A phenylalanine on a helix, amid largely polar neighbours, marks the site on the target, a DUF433 domain-containing protein from Cyanobacteriota. The binder was an antibody Fv. All structures and effects on binding described here came from a predictive model, and none from laboratory measurement.

Target sequence: MRTKLHARTIQKTPGVCGGQARIRNTRIPVWTLVSFHQQGADSTELLRNYPSLIPADLDAAWAYYQENQTEIDQIIQDDLAHG

Starting Fv: VH: QVQLQQSGAELARPGASVKLSCKASGYTFTSSLMQWLKQRPGQGLEWIGAINPRNDITKFTQKFKDKATLTADKSSTTAYMQLSSLASEDSAVYYCARFSFRNFSLDYWGQGTTLTVSS VL: QAVVTQESALTTSPGETVTLTCRSSTGAEIIFHLLNWVQEKPDHLFTGLIGGTSNRVPGVPARFSGSLIGDKAALIITGAQTEDEAIYFCALLLALLAVFGGGTKLTVL

A model of the two together, with the target as the first chain:
């Protein structure tokens, strides 16, 4: 599998999802997946409710979180505080 | 048959505290989140916070983080919300609602508890 | 803070298809997040209809469906019934936090 495919799994694009990290060209933010997962949603539940995702997308989101916890935690905290 | 039975109406004075309850039945209590909402007369619904009964992790809006305390008792399958330092703006109907990860839905709601705060 | 906007009222007749819409203050936020639709009937009887934007809660009649239409979420009632007269709320899920719209009063005559 080519390295460029893995590198494109998480993208930041100005004007899309507020420039926040997202899955591929989808409009699904990493922080949303992380937040639901932390609160008890498993991969099966997430894939059912985000049908454009595949299991590798969730793995990429978790790996991104492990390397970028402060970024993602701040976004989650800000959304709970402000809506 | 999923059911959320909330405690009865409360009358309180300013500055007091009240503890509202939500008895859950008909499902595995620890498999879903319990969320709490506020509705004042003539106004929409306002989200307060949530608790995961499995591990007692809670989340709140900034507005309610110092007003509300959420707990859950696994043995009685009952969720609780305590509201402190009551003021007139706390007069409202309060709902508990189950959040299910199966469909990411607030699928079952309690009947509401009316809280009246008066001097 | 996000604001979720719904029609204040709609009127339909039995057998007609009616579409209720839900948008956020930015519009784009609706398509990034999951939506809930909740029905309130008289005496504060709340029930969930749709979760995950389009997933019908078990036991909800098949005439209720949820979708995205452009930058709005939609609740579609195909073949409205008189018992569908109710207030319908949408809620934008910002992860756990649910931001509710003001509700749409649906009249069925």
């Amino acid at each position: 599998m080519r390295t460029k495919l893995h590198a494109r799994t998480i993208q930041k694009t100005p004007g899309v999802c507020g420039g926040q990290a997202r899955i591929r060209n989808t409009r699904i933010p990493v922080w949303t997946l992380v937040s639901f997962h932390q609160q008890g949603a498993d991969s099966t539940e997430l894939l059912r409710n985000y049908p454009s995702l595949i299991p590798a997308d969730l793995d990429a989101a978790w790996a991104y979180y492990q390397e970028n916890q402060t970024e993602i935690d701040q976004i989650i905290q800000d959304d709970l505080a402000h809506g | 048959q999923v059911q959320l039975q909330q405690s009865g109406a409360e009358l309180a004075r300013p500055g007091a505290s009240v503890k509202l309850s939500c008895k859950a039945s008909g499902y595995t209590f620890t498999s879903s989140l319990m969320q709490w909402l506020k509705q004042r007369p003539g106004q929409g619904l306002e989200w307060i916070g949530a608790i995961n009964p499995r591990n007692d992790i809670t989340k709140f809006t900034q507005k309610f983080k110092d007003k509300a305390t959420l707990t859950a008792d696994k043995s009685s399958t009952t969720a609780y919300m305590q509201l402190s330092s009551l003021a007139s703006e706390d007069s409202a109907v309060y709902y508990c609602a189950r959040f299910s990860f199966r469909n990411f839905s607030l699928d079952y709601w309690g009947q509401g508890t009316t809280l009246t705060v008066s001097s | 803070q996000a604001v979720v906007t719904q029609e204040s009222a709609l009127t339909t007749s039995p057998g007609e298809t009616v579409t209720l819409t839900c948008r956020s203050s930015t519009g784009a936020e609706i398509i990034f997040h999951l939506l809930n639709w909740v029905q309130e009937k008289p005496d504060h009887l709340f029930t969930g209809l749709i979760g995950g934007t389009s997933n019908r809660v078990p036991g909800v009649p098949a005439r209720f469906s949820g979708s995205l239409i452009g930058d709005k979420a939609a609740l579609i009632i195909t073949g409205a019934q008189t018992e569908d007269e109710a207030i319908y709320f949408c809620a934008l899920l910002l992860a756990l936090l649910a931001v509710f719209g003001g509700g749409t009063k649906l009249t069925v005559l």

Residues were numbered sequentially along each chain, not by an antibody scheme. Binder residues are marked VH or VL, and unmarked ones are the target's. Each step was compared with the parent, the best design up to that point.

Step 1 made VL Phe32Gly in CDR-L1, where the ring had rested against Val16, Cys17 and Arg27. According to the model, the swap likely had no effect on binding, and it was not kept. Glycine only grazed Arg27, Ile28 and Tyr50, while VL Ala28 met Arg27 and VL Leu34 met Asn49. The ring was apparently dispensable, or its loss was offset nearby.

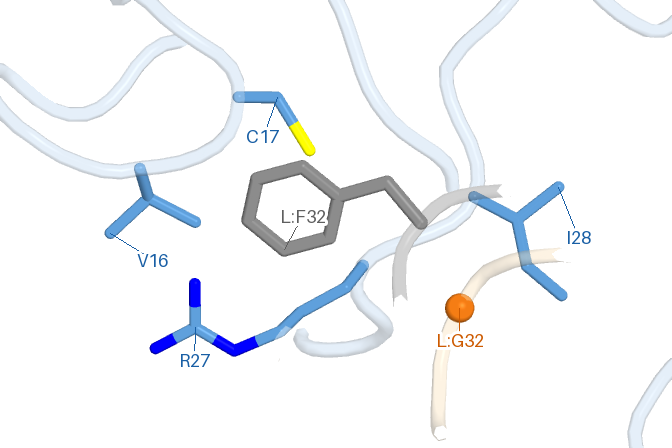
VL Phe32Gly beside Val16, Cys17, Arg27 and Ile28, with the old side chain gray, the new one orange and target residues blue. The close-ups each come from a single predicted structure, whose polar contacts are dashed; the text follows the consensus of the predictions, so the two can differ.

Step 2 made VH Phe101Asn in CDR-H3, replacing a ring that lay across Gln39, Gly40, Ala41 and Glu45. The variant lost predicted affinity. Asparagine retained only Ala41, and VH Asn52 lost its hydrogen bond to the Gln39 backbone. Although VH Leu33 and VH Phe99 gained contacts, a small polar side chain probably could not cover this stretch as the flat ring had.

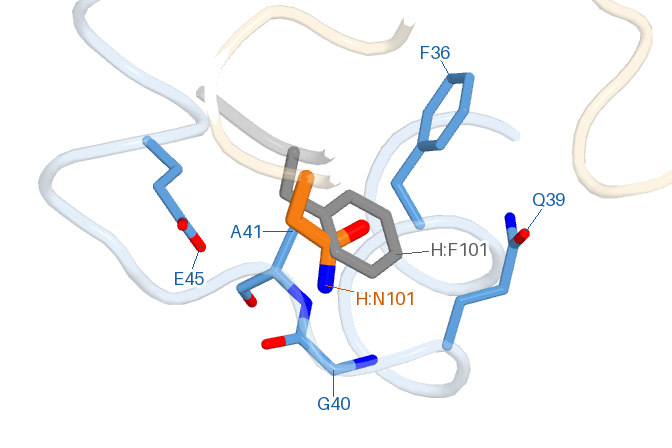
VH Phe101Asn with target Phe36, Gln39, Gly40, Ala41 and Glu45.

Step 3 combined VH Phe104Tyr + VL Phe32Leu + VL Ala95Asp + VL Leu97Gln. VH Phe104 had packed against Phe36, Glu45, Leu46 and Asn49, and VL Phe32 as before. In CDR-L3, VL Ala95 had skimmed Trp31, Ser35 and Phe36, and VL Leu97 had met Leu80 and Gly83. The modelled complex was likely far looser than the parent's. No reliable binding geometry emerged. Polar groups beside hydrophobic target residues may have been costly, but no single swap could be blamed.

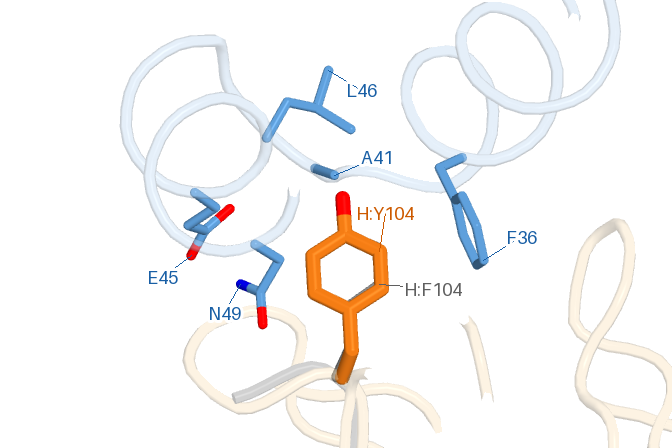
VH Phe104Tyr, laid onto the parent's pose, with target Phe36, Ala41, Glu45, Leu46 and Asn49.

Step 4 paired VH Leu33Pro + VH Phe104Leu, changing a CDR-H1 residue that brushed Gln39 and, again, the ring against Phe36. Binding was expected to be weaker than the parent's. Proline still brushed Gln39, and leucine held Phe36 and Asn49 but not Glu45 or Leu46. Its shorter reach was a plausible cause, though proline may also have strained its loop.

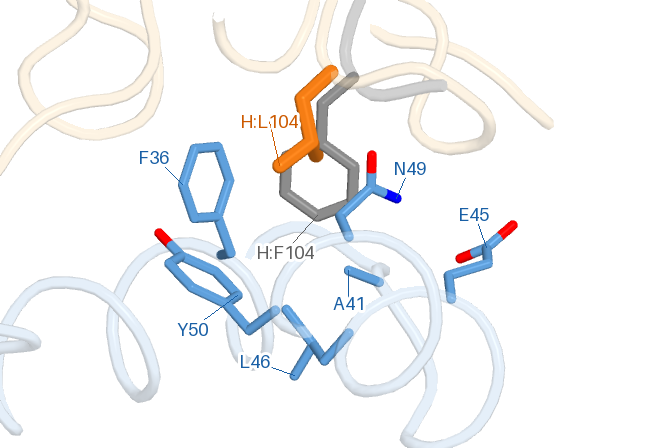
VH Phe104Leu with target Phe36, Ala41, Glu45, Leu46, Asn49 and Tyr50.

Step 5 paired VH Phe104Ile + VL Leu93Phe, both at positions touching Phe36. For predicted binding, the pair was detrimental. Isoleucine likewise missed Glu45 and Leu46, and VL Phe93 found no lasting contact. VH Arg102 also came close to the like-charged Arg48, and the bond from VH Asn52 to Gln39 was lost. A ring added on VL apparently did not replace the one removed from VH.

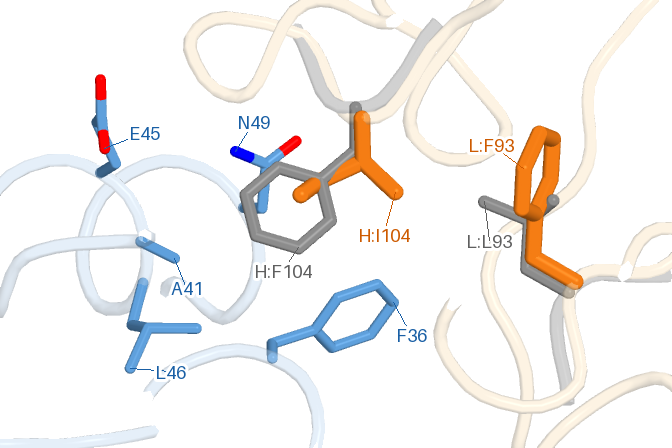
VH Phe104Ile + VL Leu93Phe with target Phe36, Ala41, Glu45, Leu46 and Asn49.

Step 6 paired VL Phe32Gln + VL Asn55His, replacing the ring beside Val16, Cys17 and Arg27 and a CDR-L2 residue hydrogen-bonded to Asn49. The variant behaved as an improved binder in the model and became the parent. Glutamine lay against Pro29, while histidine packed against Arg48 and Asn49 and bonded to the Arg48 backbone. VL His33 left Trp31. An imidazole able both to pack and to hydrogen-bond may have suited this polar patch, but neither swap was tested alone.

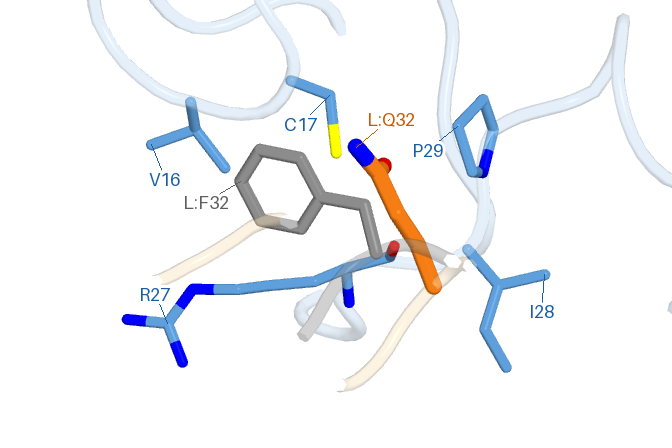
VL Phe32Gln with target Val16, Cys17, Arg27, Ile28 and Pro29.

Step 7 paired VH Phe101Ser + VL Gly52Leu. In this parent, VH Phe101 also reached Phe36 and made a backbone hydrogen bond to Asn49, which VL Gly52 in CDR-L2 scarcely touched. By the model's account, the pair likely diminished binding greatly. The Fv could not be placed with confidence. Loss of the ring echoed step 2, and leucine may also have crowded Asn49.

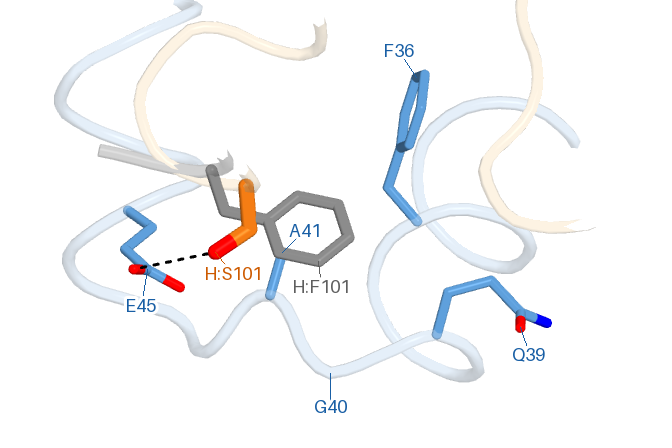
VH Phe101Ser with target Phe36, Gln39, Gly40, Ala41 and Glu45.

Step 8 combined VH Asn55Asp + VH Lys59Leu + VH Phe104Leu + VL Leu96Phe. In CDR-H2, VH Asn55 had grazed Gln38 and Gln39, and VH Lys59 had met Leu80 and held Asp79 by a salt bridge and a bond to its backbone. VH Phe104 had touched Phe36, Ala41, Leu46 and Asn49, and VL Leu96 had touched Gln39. The variant's predicted affinity fell. VH Asp55 made no stable contact, VH Leu59 turned to Gln39, and VH Leu104 kept only Phe36 and Asn49. These losses presumably outweighed VL Phe96 reaching Phe36 and VH Thr58 bonding to His82 and Gly83.

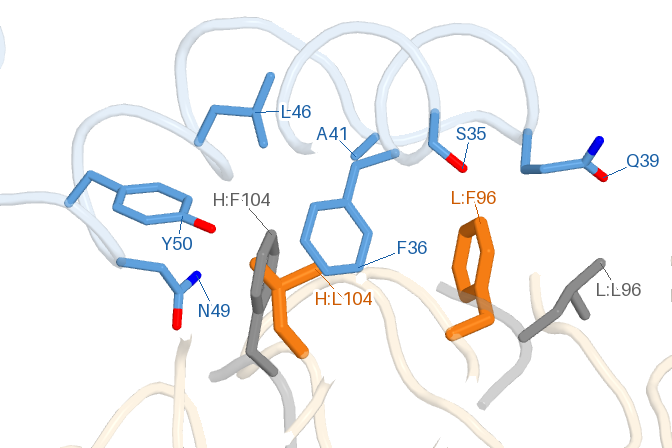
VH Phe104Leu + VL Leu96Phe with target Ser35, Phe36, Gln39, Ala41, Leu46, Asn49 and Tyr50.

Step 9 made VH Asn103Asp, at a CDR-H3 residue hydrogen-bonded to Arg48. The computed complex was likely no tighter or looser than the parent's, and the swap was not kept. Aspartate formed a salt bridge with Arg48, perhaps gaining no more than it cost to strip water from the charges.

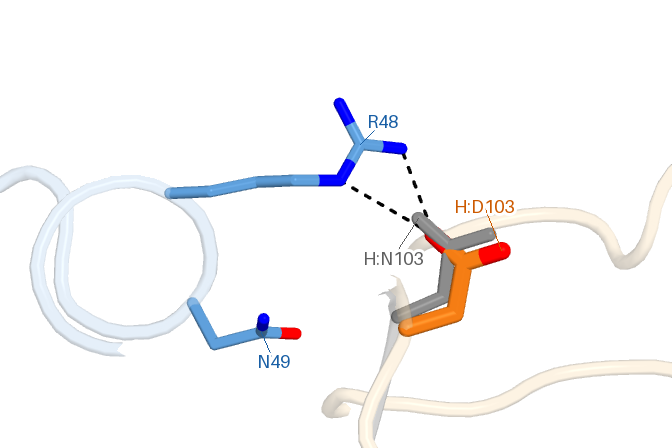
VH Asn103Asp with target Arg48 and Asn49.

Step 10 paired VH Leu33Gly + VH Arg54Glu. The leucine had brushed Gln39, and the CDR-H2 arginine had bonded to the Gln38 backbone. Weaker binding than the parent's was expected. Neither new residue kept a steady contact. Glutamate cannot donate a side-chain hydrogen bond to a backbone carbonyl, which may explain the loss, though glycine could have contributed.

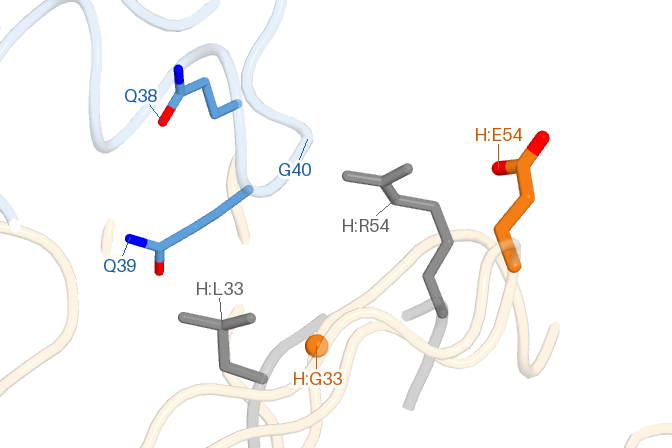
VH Arg54Glu + VH Leu33Gly with target Gln38, Gln39 and Gly40.

Step 11 paired VH Phe101Trp + VL Gly52Ser, enlarging the ring over Gln39, Gly40 and Ala41 and the residue just touching Asn49. The change was detrimental to modelled binding. Tryptophan preserved the old contacts, and serine bonded to Asn49. However, VL His55 traded its bond to the Arg48 backbone for one to Asn49, and VH Phe104 left Ala41. Added bulk at either position may have displaced these neighbours.

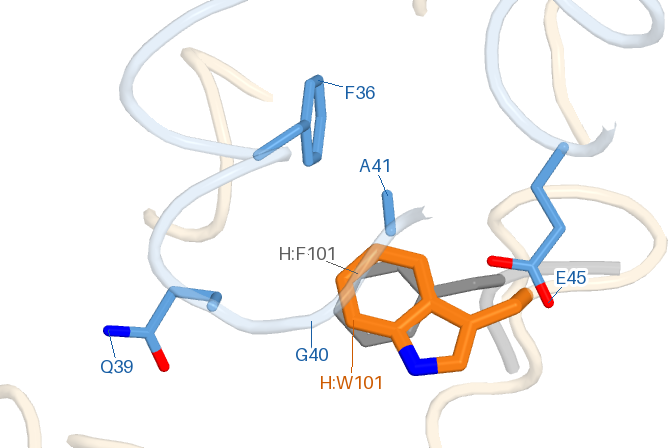
VH Phe101Trp with target Phe36, Gln39, Gly40, Ala41 and Glu45.

Step 12 combined VH Asp56Gly + VL Ile31Asp + VL Gln32Gly + VL Leu96Met. VH Asp56 had lacked a stable contact, VL Ile31 had grazed Arg27, VL Gln32 had met Pro29, and VL Leu96 had met Gln39. The variant was predicted to be an improved binder, and all the swaps were carried forward. VH Gly56 remained out of contact, VL Asp31 still only grazed Arg27, VL Gly32 brushed Tyr50, and VL Met96 stayed on Gln39. These contacts did not explain the gain.

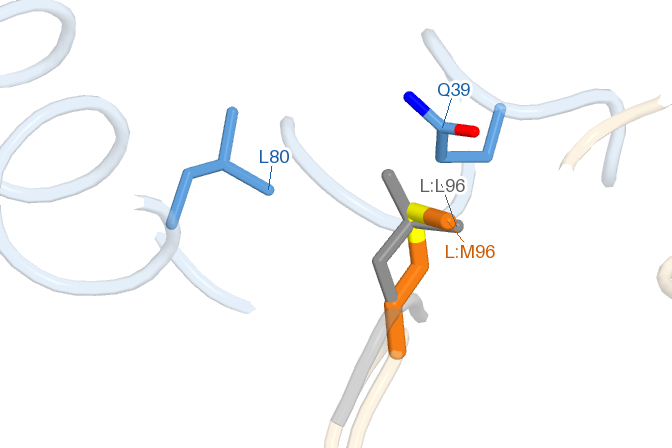
VL Leu96Met with target Gln39 and Leu80.

Step 13 made VL Leu34Pro in CDR-L1, where leucine had packed against Phe36, Asn49 and Tyr50. The model indicated that the swap likely enhanced binding, and the variant became the parent. Proline kept only Tyr50, but VH Phe104 now reached Tyr50 too. VL His33 bonded to the Arg27 backbone, while VL Glu29 left that residue. The compact proline may have stiffened the loop and made room for the VH ring.

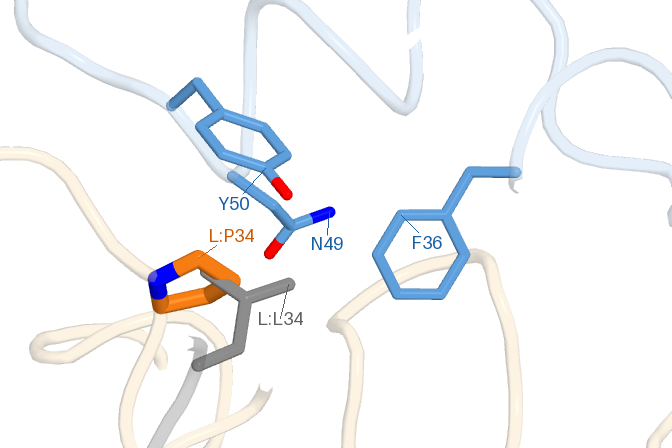
VL Leu34Pro with target Phe36, Asn49 and Tyr50.

Step 14 paired VH Arg54Tyr + VL Gly52Asn, replacing the donor to the Gln38 backbone and the glycine beside Asn49. The variant lost much of its predicted affinity. Tyrosine found no steady partner, asparagine bonded to Asn49, and the Fv shifted on the target. Despite gains at Arg27, Glu45 and Leu46, CDR-H2 lost the VH Asn52 bond to Gln39, the VH Ile57 contact with Leu80 and the VH Lys59 salt bridge. This loosened hold probably accounted for the decline.

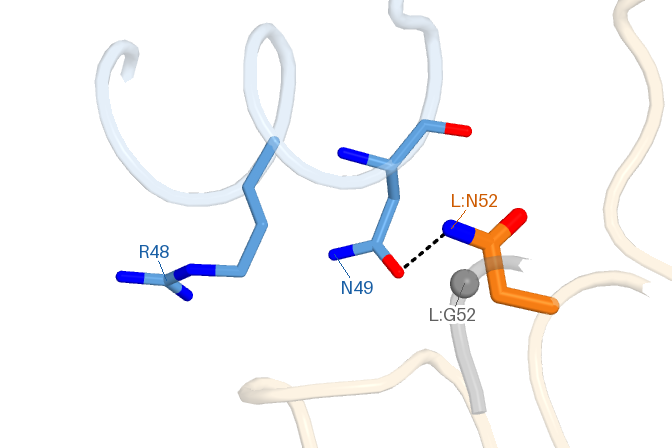
VL Gly52Asn with target Arg48 and Asn49.

Step 15 combined VH Ile57Pro + VH Lys59Leu + VH Asn103Ser + VL Gly52Thr. VH Ile57 had rested on Leu80, VH Lys59 had held Asp79, Leu80 and Gly83, VH Asn103 had bonded to Arg48, and VL Gly52 had grazed Asn49. The predicted complex was likely looser than the parent's. The pose moved, with proline only brushing Gln39, leucine meeting Gln39, Leu80 and His82, and serine skimming Asn49. New bonds from threonine to Asn49 and VH Thr58 to Gly83 apparently did not repay those lost at Gln38, Gln39, Arg48 and Asp79.

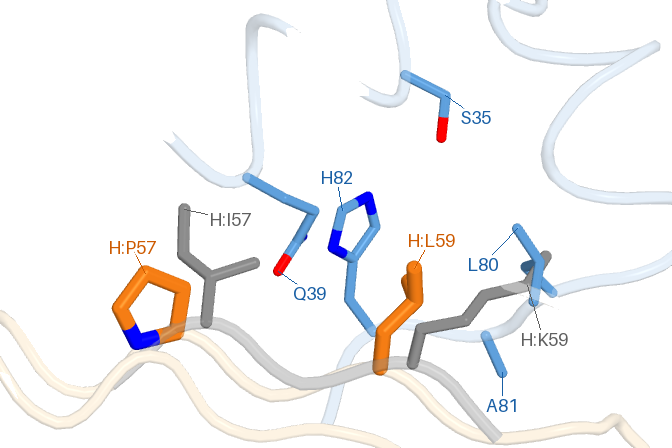
VH Lys59Leu + VH Ile57Pro, with the old binder laid onto the new pose, beside target Ser35, Gln39, Leu80, Ala81 and His82.

The best design overall came from step 13 and was predicted to bind far better than the start, with a confidently modelled interface. It carried VH Asp56Gly + VL Ile31Asp + VL Phe32Gly + VL Leu34Pro + VL Asn55His + VL Leu96Met.

Final Fv: VH: QVQLQQSGAELARPGASVKLSCKASGYTFTSSLMQWLKQRPGQGLEWIGAINPRNGITKFTQKFKDKATLTADKSSTTAYMQLSSLASEDSAVYYCARFSFRNFSLDYWGQGTTLTVSS VL: QAVVTQESALTTSPGETVTLTCRSSTGAEIDGHPLNWVQEKPDHLFTGLIGGTSHRVPGVPARFSGSLIGDKAALIITGAQTEDEAIYFCALLLAMLAVFGGGTKLTVL

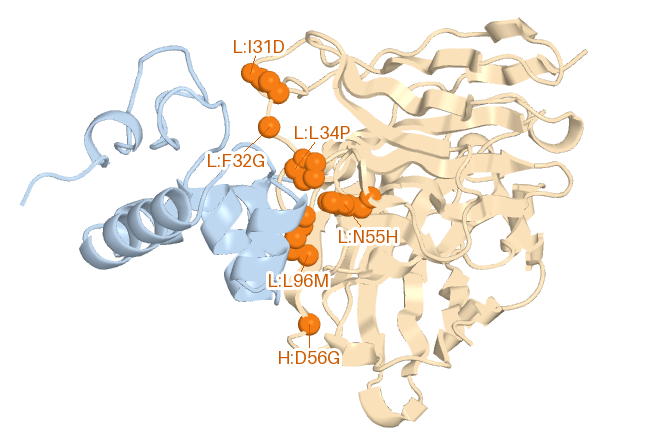
The final complex, with the target pale blue, the binder pale orange and side chains differing from the start as orange spheres.

For this target, the predictions favored phenylalanine at VH 101, over Gln39, Gly40 and Ala41, and at VH 104, against Phe36, Asn49 and Tyr50, though only the former was tested alone. Around these rings they favored hydrogen-bonding side chains: VH Asn52 for Gln39, VH Arg54 for the Gln38 backbone, VH Lys59 for Asp79, and VL His55 with either asparagine or aspartate at VH 103 for Arg48. Proline beside Tyr50 was preferred at VL 34, while VL 32 needed no large side chain.

The predictions disfavored shrinking either ring, removing the positive side chain at VH 54 or VH 59, and enlarging VL Gly52, although most of this evidence came from combined swaps. Every variant that added a bond from VL 52 to Asn49 was predicted to bind less well, so a new contact was best judged together with whatever was lost around it.